The target was an N-acetyltransferase from Bacillota. The site on it combined a helical surface with the N-terminal stretch and nearby loops, and the binder was a nanobody. All structures and binding effects here were computed, and none of these nanobodies was made or assayed.

Target sequence: MRFPILETKRLKLIEITHQHLDSIFSILSLEEVTKYYGTDPFILPAEATKLIDMYHKNFHEKRGIRWGIKLKENQKIIGTIGLNALQLNNKRAEIGYELHPSYWRNGFATEALKEVLNFSFEQLDLHRVGAVVYPENTVSLNLLKKLGFTNEGLLRDYIYQNKQSHDTYVLSLLKHEWEKSQVK

Starting nanobody: EVQLVESGGGLVQPGGSLRLSCAASGFTLSLNMMSWVRQAPGKGLEWIGRIAFFGTTYYNPSLKSLVTISRDNSKNTLYLQMNSLRAEDTATYYCATRIQDSEDLEYKDYWGQGTTVTVSS

Co-folded model of the target and the binder:
């Protein structure tokens, strides 16, 4: 099964392989990146190796797709984006993403999200894309709201991180809502 | 250049079977949702079904028992198997897709020229 490479004006969304280990490690070793990710910053490169292996396993098992976000300008991996909890039989998945802080506030997350949403609805024929977001992650909440996501409510004690449970919001975007927003 | 070419149409008797092919070039068929659509003489377009990225197929409910969509990724070819054909299945059959243009990055619709099936005794 071939990995789907996606392209935008400034970005190429590529398969993450072990050749990208240093990039993945450097991004996920940063506390400001992992604060709302649901895990601690990576300390050991072996943690990034494990994550890359999990991405490959999930893709082959049709449980998820995770892209490396490559910036065309400098050919660097600046983050990751993808679909978790992919359930083709229920036509749904959850979207997640992170960027290296040097590339925040340049519209790269929005650009990547739009392309992954297009793939999700047009190529995977999903009817729902969800997101689980810490209430304190207002940047992500505002970005998803601008993309047309609906906040469906609060999940109490949904994520366990740093020895305590945390509430999260659950948001969603439906295929027919996405199609309306694509009026040309 | 993106191109879709349908083939395999012709004259068939009622109750018969026919397999149509759609040869794709200029893109990877397995990476894109592919659709079959038909147009009977003097009628509008009727969606038959589609095959999604992971190979899941979806059909027009009125045609579901009569058609099967498949693909051969090694030949970059889409298929439509039709069984128990009736006179009302007489139509021009098209394959179609929507893919991102490599130059302007806009999504564009691509259609084949069609292949004609006539069901007549």
């Amino acid at each position: 099964m071939r990995f789907p490479i996606l392209e935008t004006k400034r970005l190429k969304l590529i398969e993450i392989t072990h050749q990208h280990l240093d990039s993945i490690f450097s991004i996920l070793s940063l506390e400001e990146v992992t604060k709302y990710y649901g895990t601690d910053p990576f300390i050991l490169p072996a943690e990034a190796t494990k994550l890359i292996d999990m991405y490959h396993k999930n893709f082959h098992e049709k449980r998820g797709i995770r892209w490396g976000i490559k910036l065309k300008e400098n050919q660097k991996i600046i983050g990751t984006i993808g679909l978790n909890a992919l359930q083709l039989n229920n036509k749904r998945a959850e979207i997640g993403y992170e960027l290296h802080p040097s590339y925040w506030r340049n519209g790269f997350a929005t650009e990547a999200l739009k392309e992954v949403l297009n793939f999700s609805f047009e190529q995977l024929d999903l009817h729902r894309v969800g997101a689980v977001v810490y209430p304190e992650n207002t940047v992500s909440l505002n970005l998803l709201k601008k993309l047309g996501f609906t906040n469906e409510g609060l999940l109490r004690d949904y994520i366990y991180q740093n020895k305590q449970s945390h509430d999260t919001y659950v948001l969603s975007l439906l295929k027919h809502e996405w199609e309306k927003s694509q009026v040309k | 250049e993106v191109q879709l070419v349908e083939s395999g149409g012709g004259l068939v008797q009622p109750g018969g079977s026919l397999r149509l092919s759609c040869a794709a070039s200029g893109f990877t068929l397995s990476l894109n949702m592919m659709s079959w659509v038909r147009q009977a003489p003097g009628k509008g377009l009727e969606w038959i079904g589609r095959i999604a990225f992971f190979g899941t197929t979806y059909y027009n409910p009125s045609l579901k028992s009569l058609v099967t969509i498949s693909r051969d990724n090694s030949k970059n070819t889409l298929y439509l198997q039709m069984n128990s054909l009736r006179a009302e299945d007489t139509a021009t059959y098209y394959c179609a897709t929507r893919i991102q243009d490599s130059e302007d990055l806009e999504y564009k619709d691509y259609w084949g020229q069609g292949t004609t099936v006539t069901v007549s005794s």

Numbering runs sequentially along each chain, with no antibody scheme, and residues are the nanobody's unless marked as the target's. In the starting model, CDR1 lay against target R2, P4, Q123 and D125. CDR2 met a largely hydrophobic patch that included target F59, I65, F119 and L124, while CDR3 reached the polar target residues E7, E115 and N118. Each variant was built on and compared with the parent, the best design up to that point.

## Variant 1

N32Y+M33R+F54L was expected to be a much weaker binder than the starting design. F54 had nestled among target M1, F59, K62, I65, L86, L88 and L124, a surface that leucine might cover less well. However, the variant had no reliable pose, and the CDR1 changes beside target Q123 could also have been responsible.

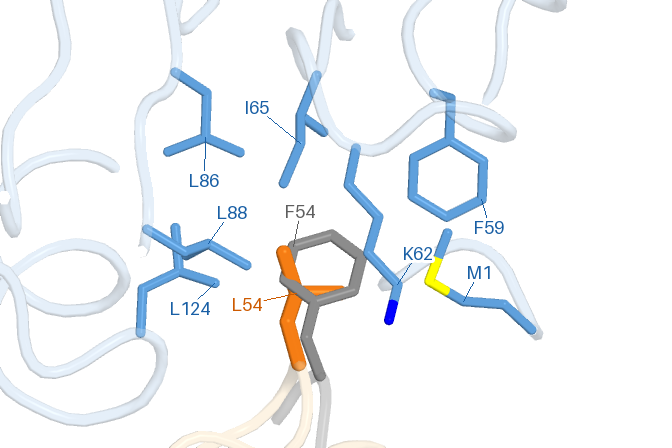
F54L near target F59, I65, L86 and L124, with the old side chain gray, the new one orange and target residues blue. These views use one predicted model apiece and draw its polar contacts as dashes; the description keeps to bonds found in a majority of the models.

## Variant 2

With F53W+Y58R, a much weaker binder was expected. F53 had rested on target P4, F119, Q123 and L124, with a backbone-to-backbone hydrogen bond to target Q123, and Y58 had lain against target K91 and D125. No dependable complex emerged. Tryptophan may have been too bulky, or arginine unwelcome beside the target's lysine.

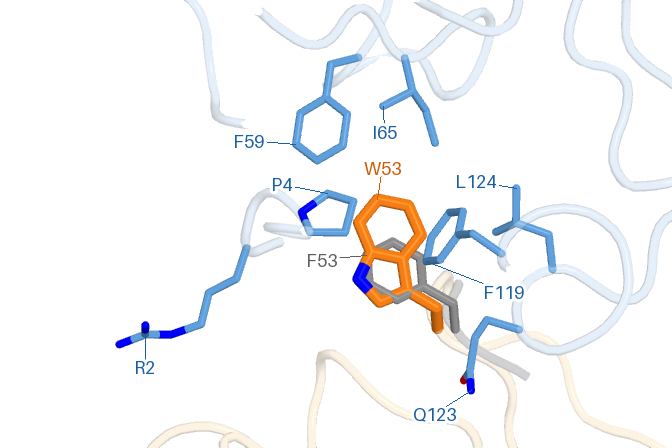
F53W among target P4, F59, F119, Q123 and L124.

## Variant 3

T28S+F53Y+Y58F was also expected to bind much more weakly. T28 had hydrogen-bonded to target R2, but the new contacts could not be established. Although each change was conservative, tyrosine at 53 would bring a hydroxyl into mostly nonpolar surroundings, one possible cost.

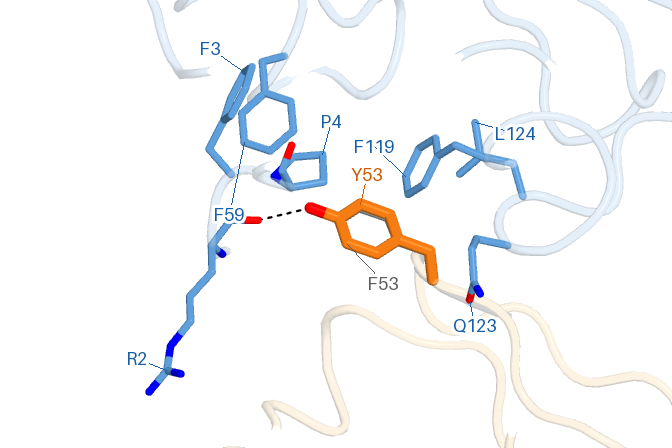
F53Y with target F3, P4, F119 and Q123.

## Variant 4

The expectation for T28L+M33T+Q100R was a weaker binder. Leucine lacked the hydroxyl that T28 had offered target R2. M33 had touched target Q123 and D125, and Q100 had hydrogen-bonded to the backbone of target E7. With the new pose uncertain, the loss could not be assigned to one change.

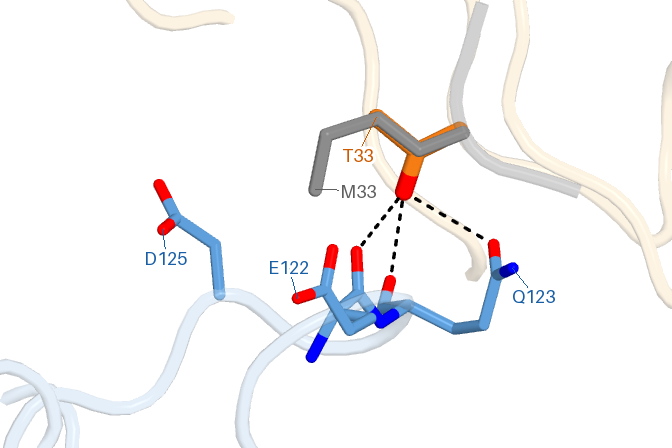
M33T beside target E122, Q123 and D125.

## Variant 5

A52L+F53W was expected to make the nanobody a much weaker binder. A52 had only grazed target Q123, next to the well-packed F53. Enlarging both may have crowded the backbone hydrogen bond at 53, although there was no trustworthy pose to confirm this.

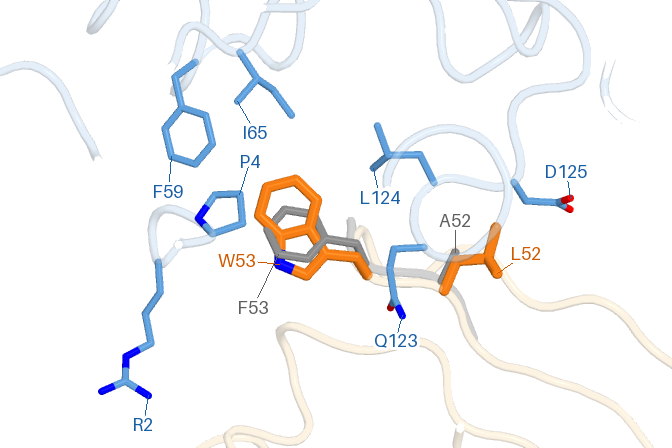
A52L+F53W near target P4, F59, Q123, L124 and D125.

## Variant 6

M33A was expected to be a stronger binder, and it became the parent. Alanine kept the backbone hydrogen bond and packing with target Q123 but gave up methionine's contact with target D125, which A52 now touched. R50 gained a hydrogen bond to the backbone of target E122 and no longer sat near the like charge of target K175. The smaller side chain probably let its neighbours settle more comfortably.

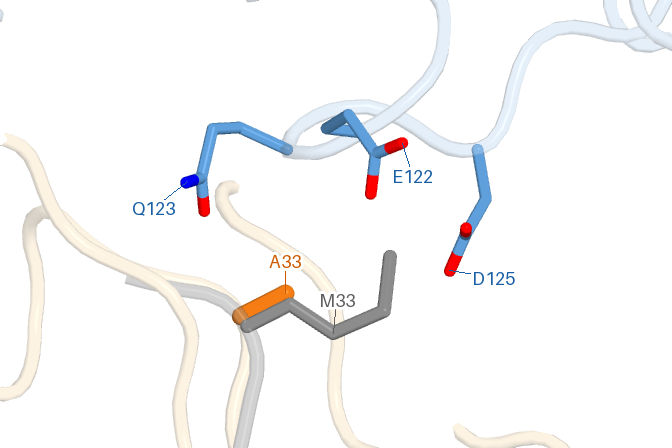
M33A with target E122, Q123 and D125.

## Variant 7

Adding A52T+Q100K+L105I to the new parent was expected to give a weaker binder. Position 52 traded packing on target D125 for target L124. K100 kept the hydrogen bond to the backbone of target E7 and added a salt bridge to target E115, but I105 lost leucine's contacts with target E7 and T8. That loss, or the shift at 52, may have outweighed the new charge pair.

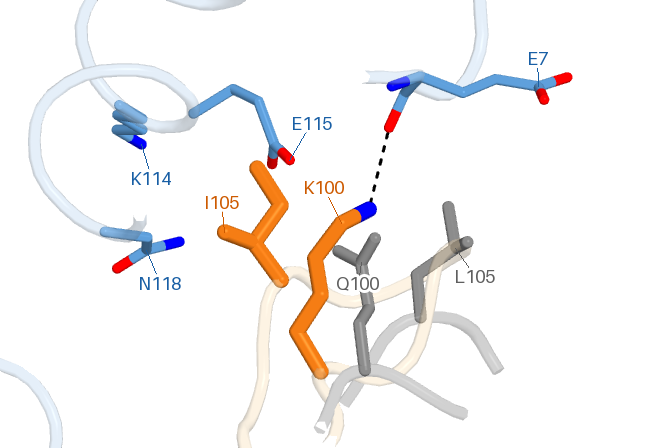
Q100K+L105I near target E7, K114, E115 and N118, with the old binder laid onto the new pose.

## Variant 8

For N32L+F53P+R98S, much weaker binding was predicted, with no convincing pose. All three positions had bordered target Q123, N32 lightly and F53 and R98 through backbone hydrogen bonds. Proline removed the aromatic ring, lacked an amide hydrogen and restricted the backbone, making it a plausible but unproven culprit.

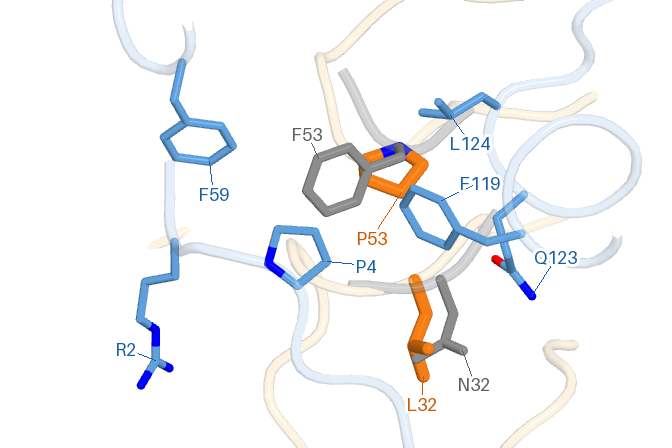
N32L+F53P near target P4, F59, F119, Q123 and L124.

## Variant 9

S30I+R50N+Y107I was expected to be a much weaker binder and could not be placed reliably. S30 had merely brushed target R2. R50, however, had formed a salt bridge with target D125, and Y107 had packed against and hydrogen-bonded to target E115 and N118. The replacements removed the charge at 50 and the ring and hydroxyl at 107, but their effects could not be separated.

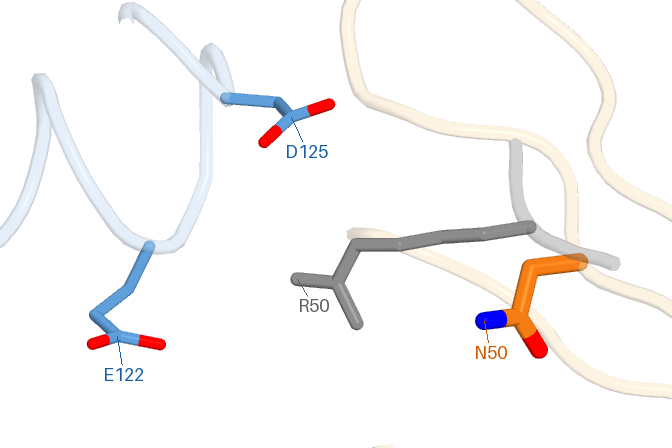
R50N beside target E122 and D125.

## Variant 10

N32Y+I99K+Q100K yielded what was expected to be a stronger binder, so all three changes joined M33A in the parent. K100 again paired with target E115 while holding the backbone of target E7. Y32 only skimmed target Q123, position 99 still made no lasting contact, and L105 lost target T8 but kept target E7. The salt bridge was the likeliest benefit, though Q100K was not tried alone.

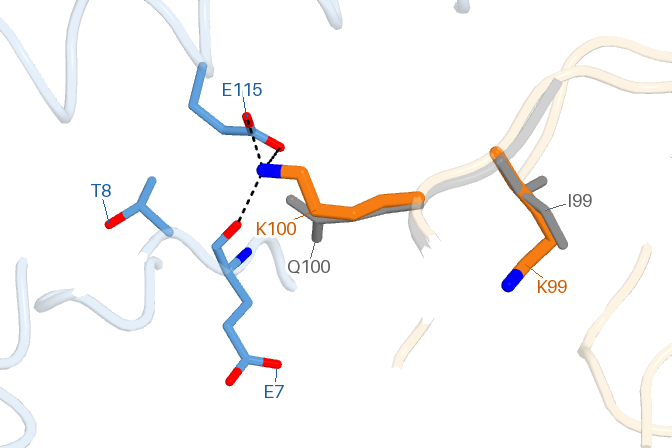
I99K+Q100K with target E7, T8 and E115.

## Variant 11

A much weaker binder was the prediction once the parent carried both changes.

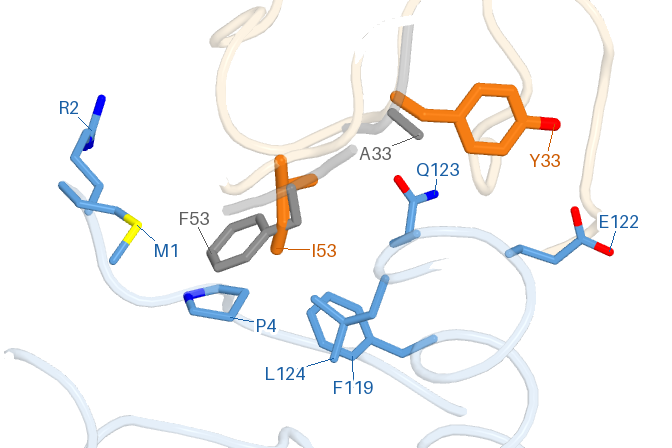
A33Y+F53I near target P4, F119, E122, Q123 and L124.

## Variant 12

T28I was expected to bind about as well as the parent and was not adopted. Threonine by this stage only packed against target R2, without its original hydrogen bond, and isoleucine did the same job.

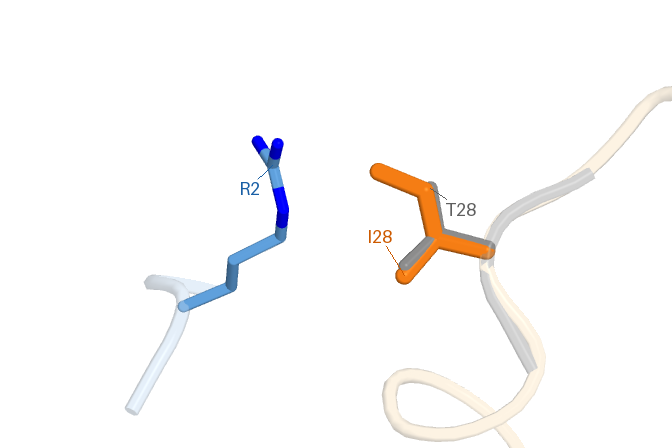
T28I beside target R2.

## Variant 13

T28I+K108R left the expected binding essentially unchanged, and the parent stayed. I28 again leaned on target R2, while neither lysine nor arginine at 108 engaged the target consistently.

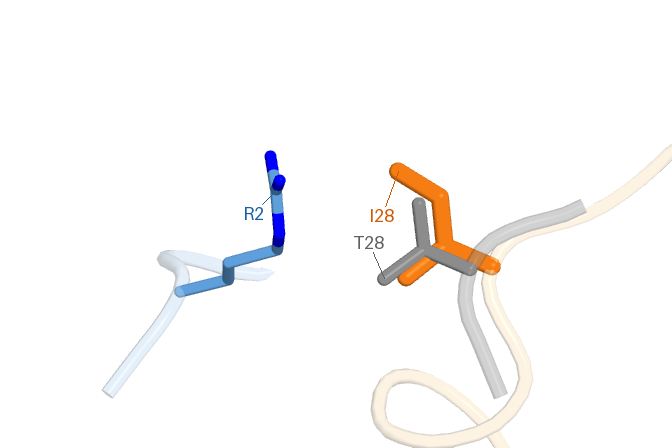
Target R2 and the T28I change.

## Variant 14

T28I+Y58A was expected to be a stronger binder, and both changes were carried forward. Since T28I alone had been neutral, the gain pointed to Y58A. Alanine lost tyrosine's packing on target K91 and scarcely reached target D125, yet Y32 now packed against target Q123, A52 against target L124 and T56 against target L88. Removing the ring may have let the loops sit closer.

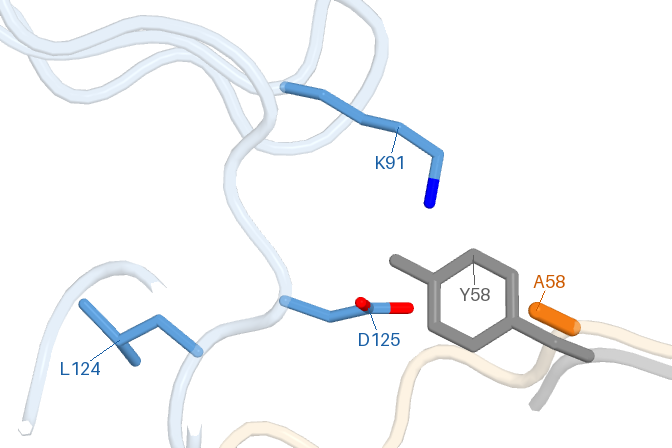
Y58A near target K91, L124 and D125.

## Variant 15

On its own, L105I was expected to give a weaker binder. Leucine had rested against target E7, whereas isoleucine held no persistent contact, as in variant 7. The two side chains are equal in size, so branching closer to the backbone probably spoiled the fit.

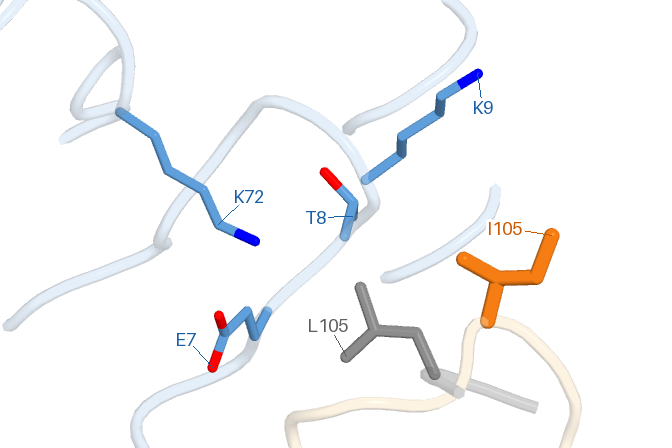
L105I with target E7, T8, K9 and K72.

## Variant 16

R50S was expected to be neither a stronger nor a weaker binder and was not kept. In this parent, R50 hydrogen-bonded to the backbone of target E122, but had lost its salt bridge and again lay near target K175. Serine made no stable contact, so the lost bond and the relieved repulsion may have cancelled.

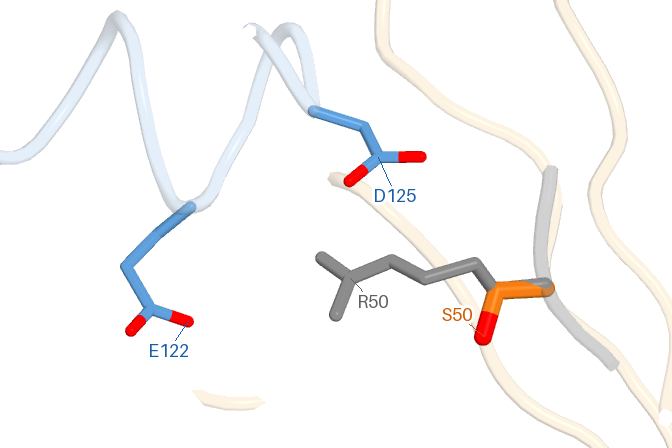
R50S beside target E122 and D125.

## Variant 17

With A33R, the nanobody was expected to be a weaker binder. Arginine kept the backbone hydrogen bond to target Q123, packed against and hydrogen-bonded to target E122, and formed salt bridges with target E122 and D125. It also approached the positive target K175, and A52 lost its packing on target L124. Bulk and repulsion apparently cost more than the new bonds returned.

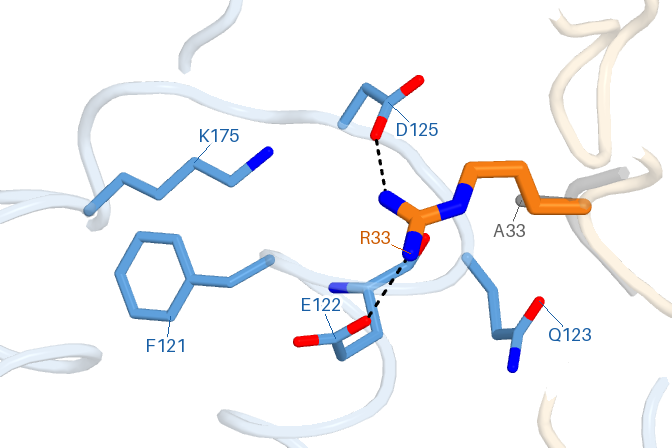
A33R among target E122, Q123, D125 and K175.

## The final design and what the target favored

The best design was variant 14, carrying T28I+N32Y+M33A+Y58A+I99K+Q100K. It was expected to be a much stronger binder than the start, with moderate confidence in its modelled interface.

Final sequence: EVQLVESGGGLVQPGGSLRLSCAASGFILSLYAMSWVRQAPGKGLEWIGRIAFFGTTAYNPSLKSLVTISRDNSKNTLYLQMNSLRAEDTATYYCATRKKDSEDLEYKDYWGQGTTVTVSS

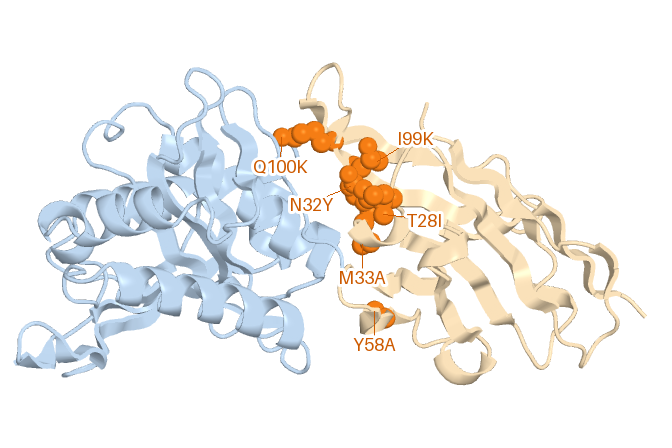
The whole final complex, with the target pale blue, the binder pale orange and side chains that differ from the start as orange spheres.

The predictions favored a core of F53 and F54 on the target's hydrophobic patch, with backbone hydrogen bonds from positions 33, 53 and 98 to target Q123. Every variant that replaced either phenylalanine fared much worse, though always alongside other changes. In CDR3, the favored design had lysine at 100 opposite target E115, leucine at 105 against target E7, and tyrosine at 107 bonding to target E115 and N118.

Around that core, the predictions favored small side chains, with alanine at 33 and 58, and tolerated the swaps T28I, R50S and K108R. They argued against isoleucine at 105, against disturbing the phenylalanine pair, and against a long, charged arginine at 33, even when it made extra salt bridges.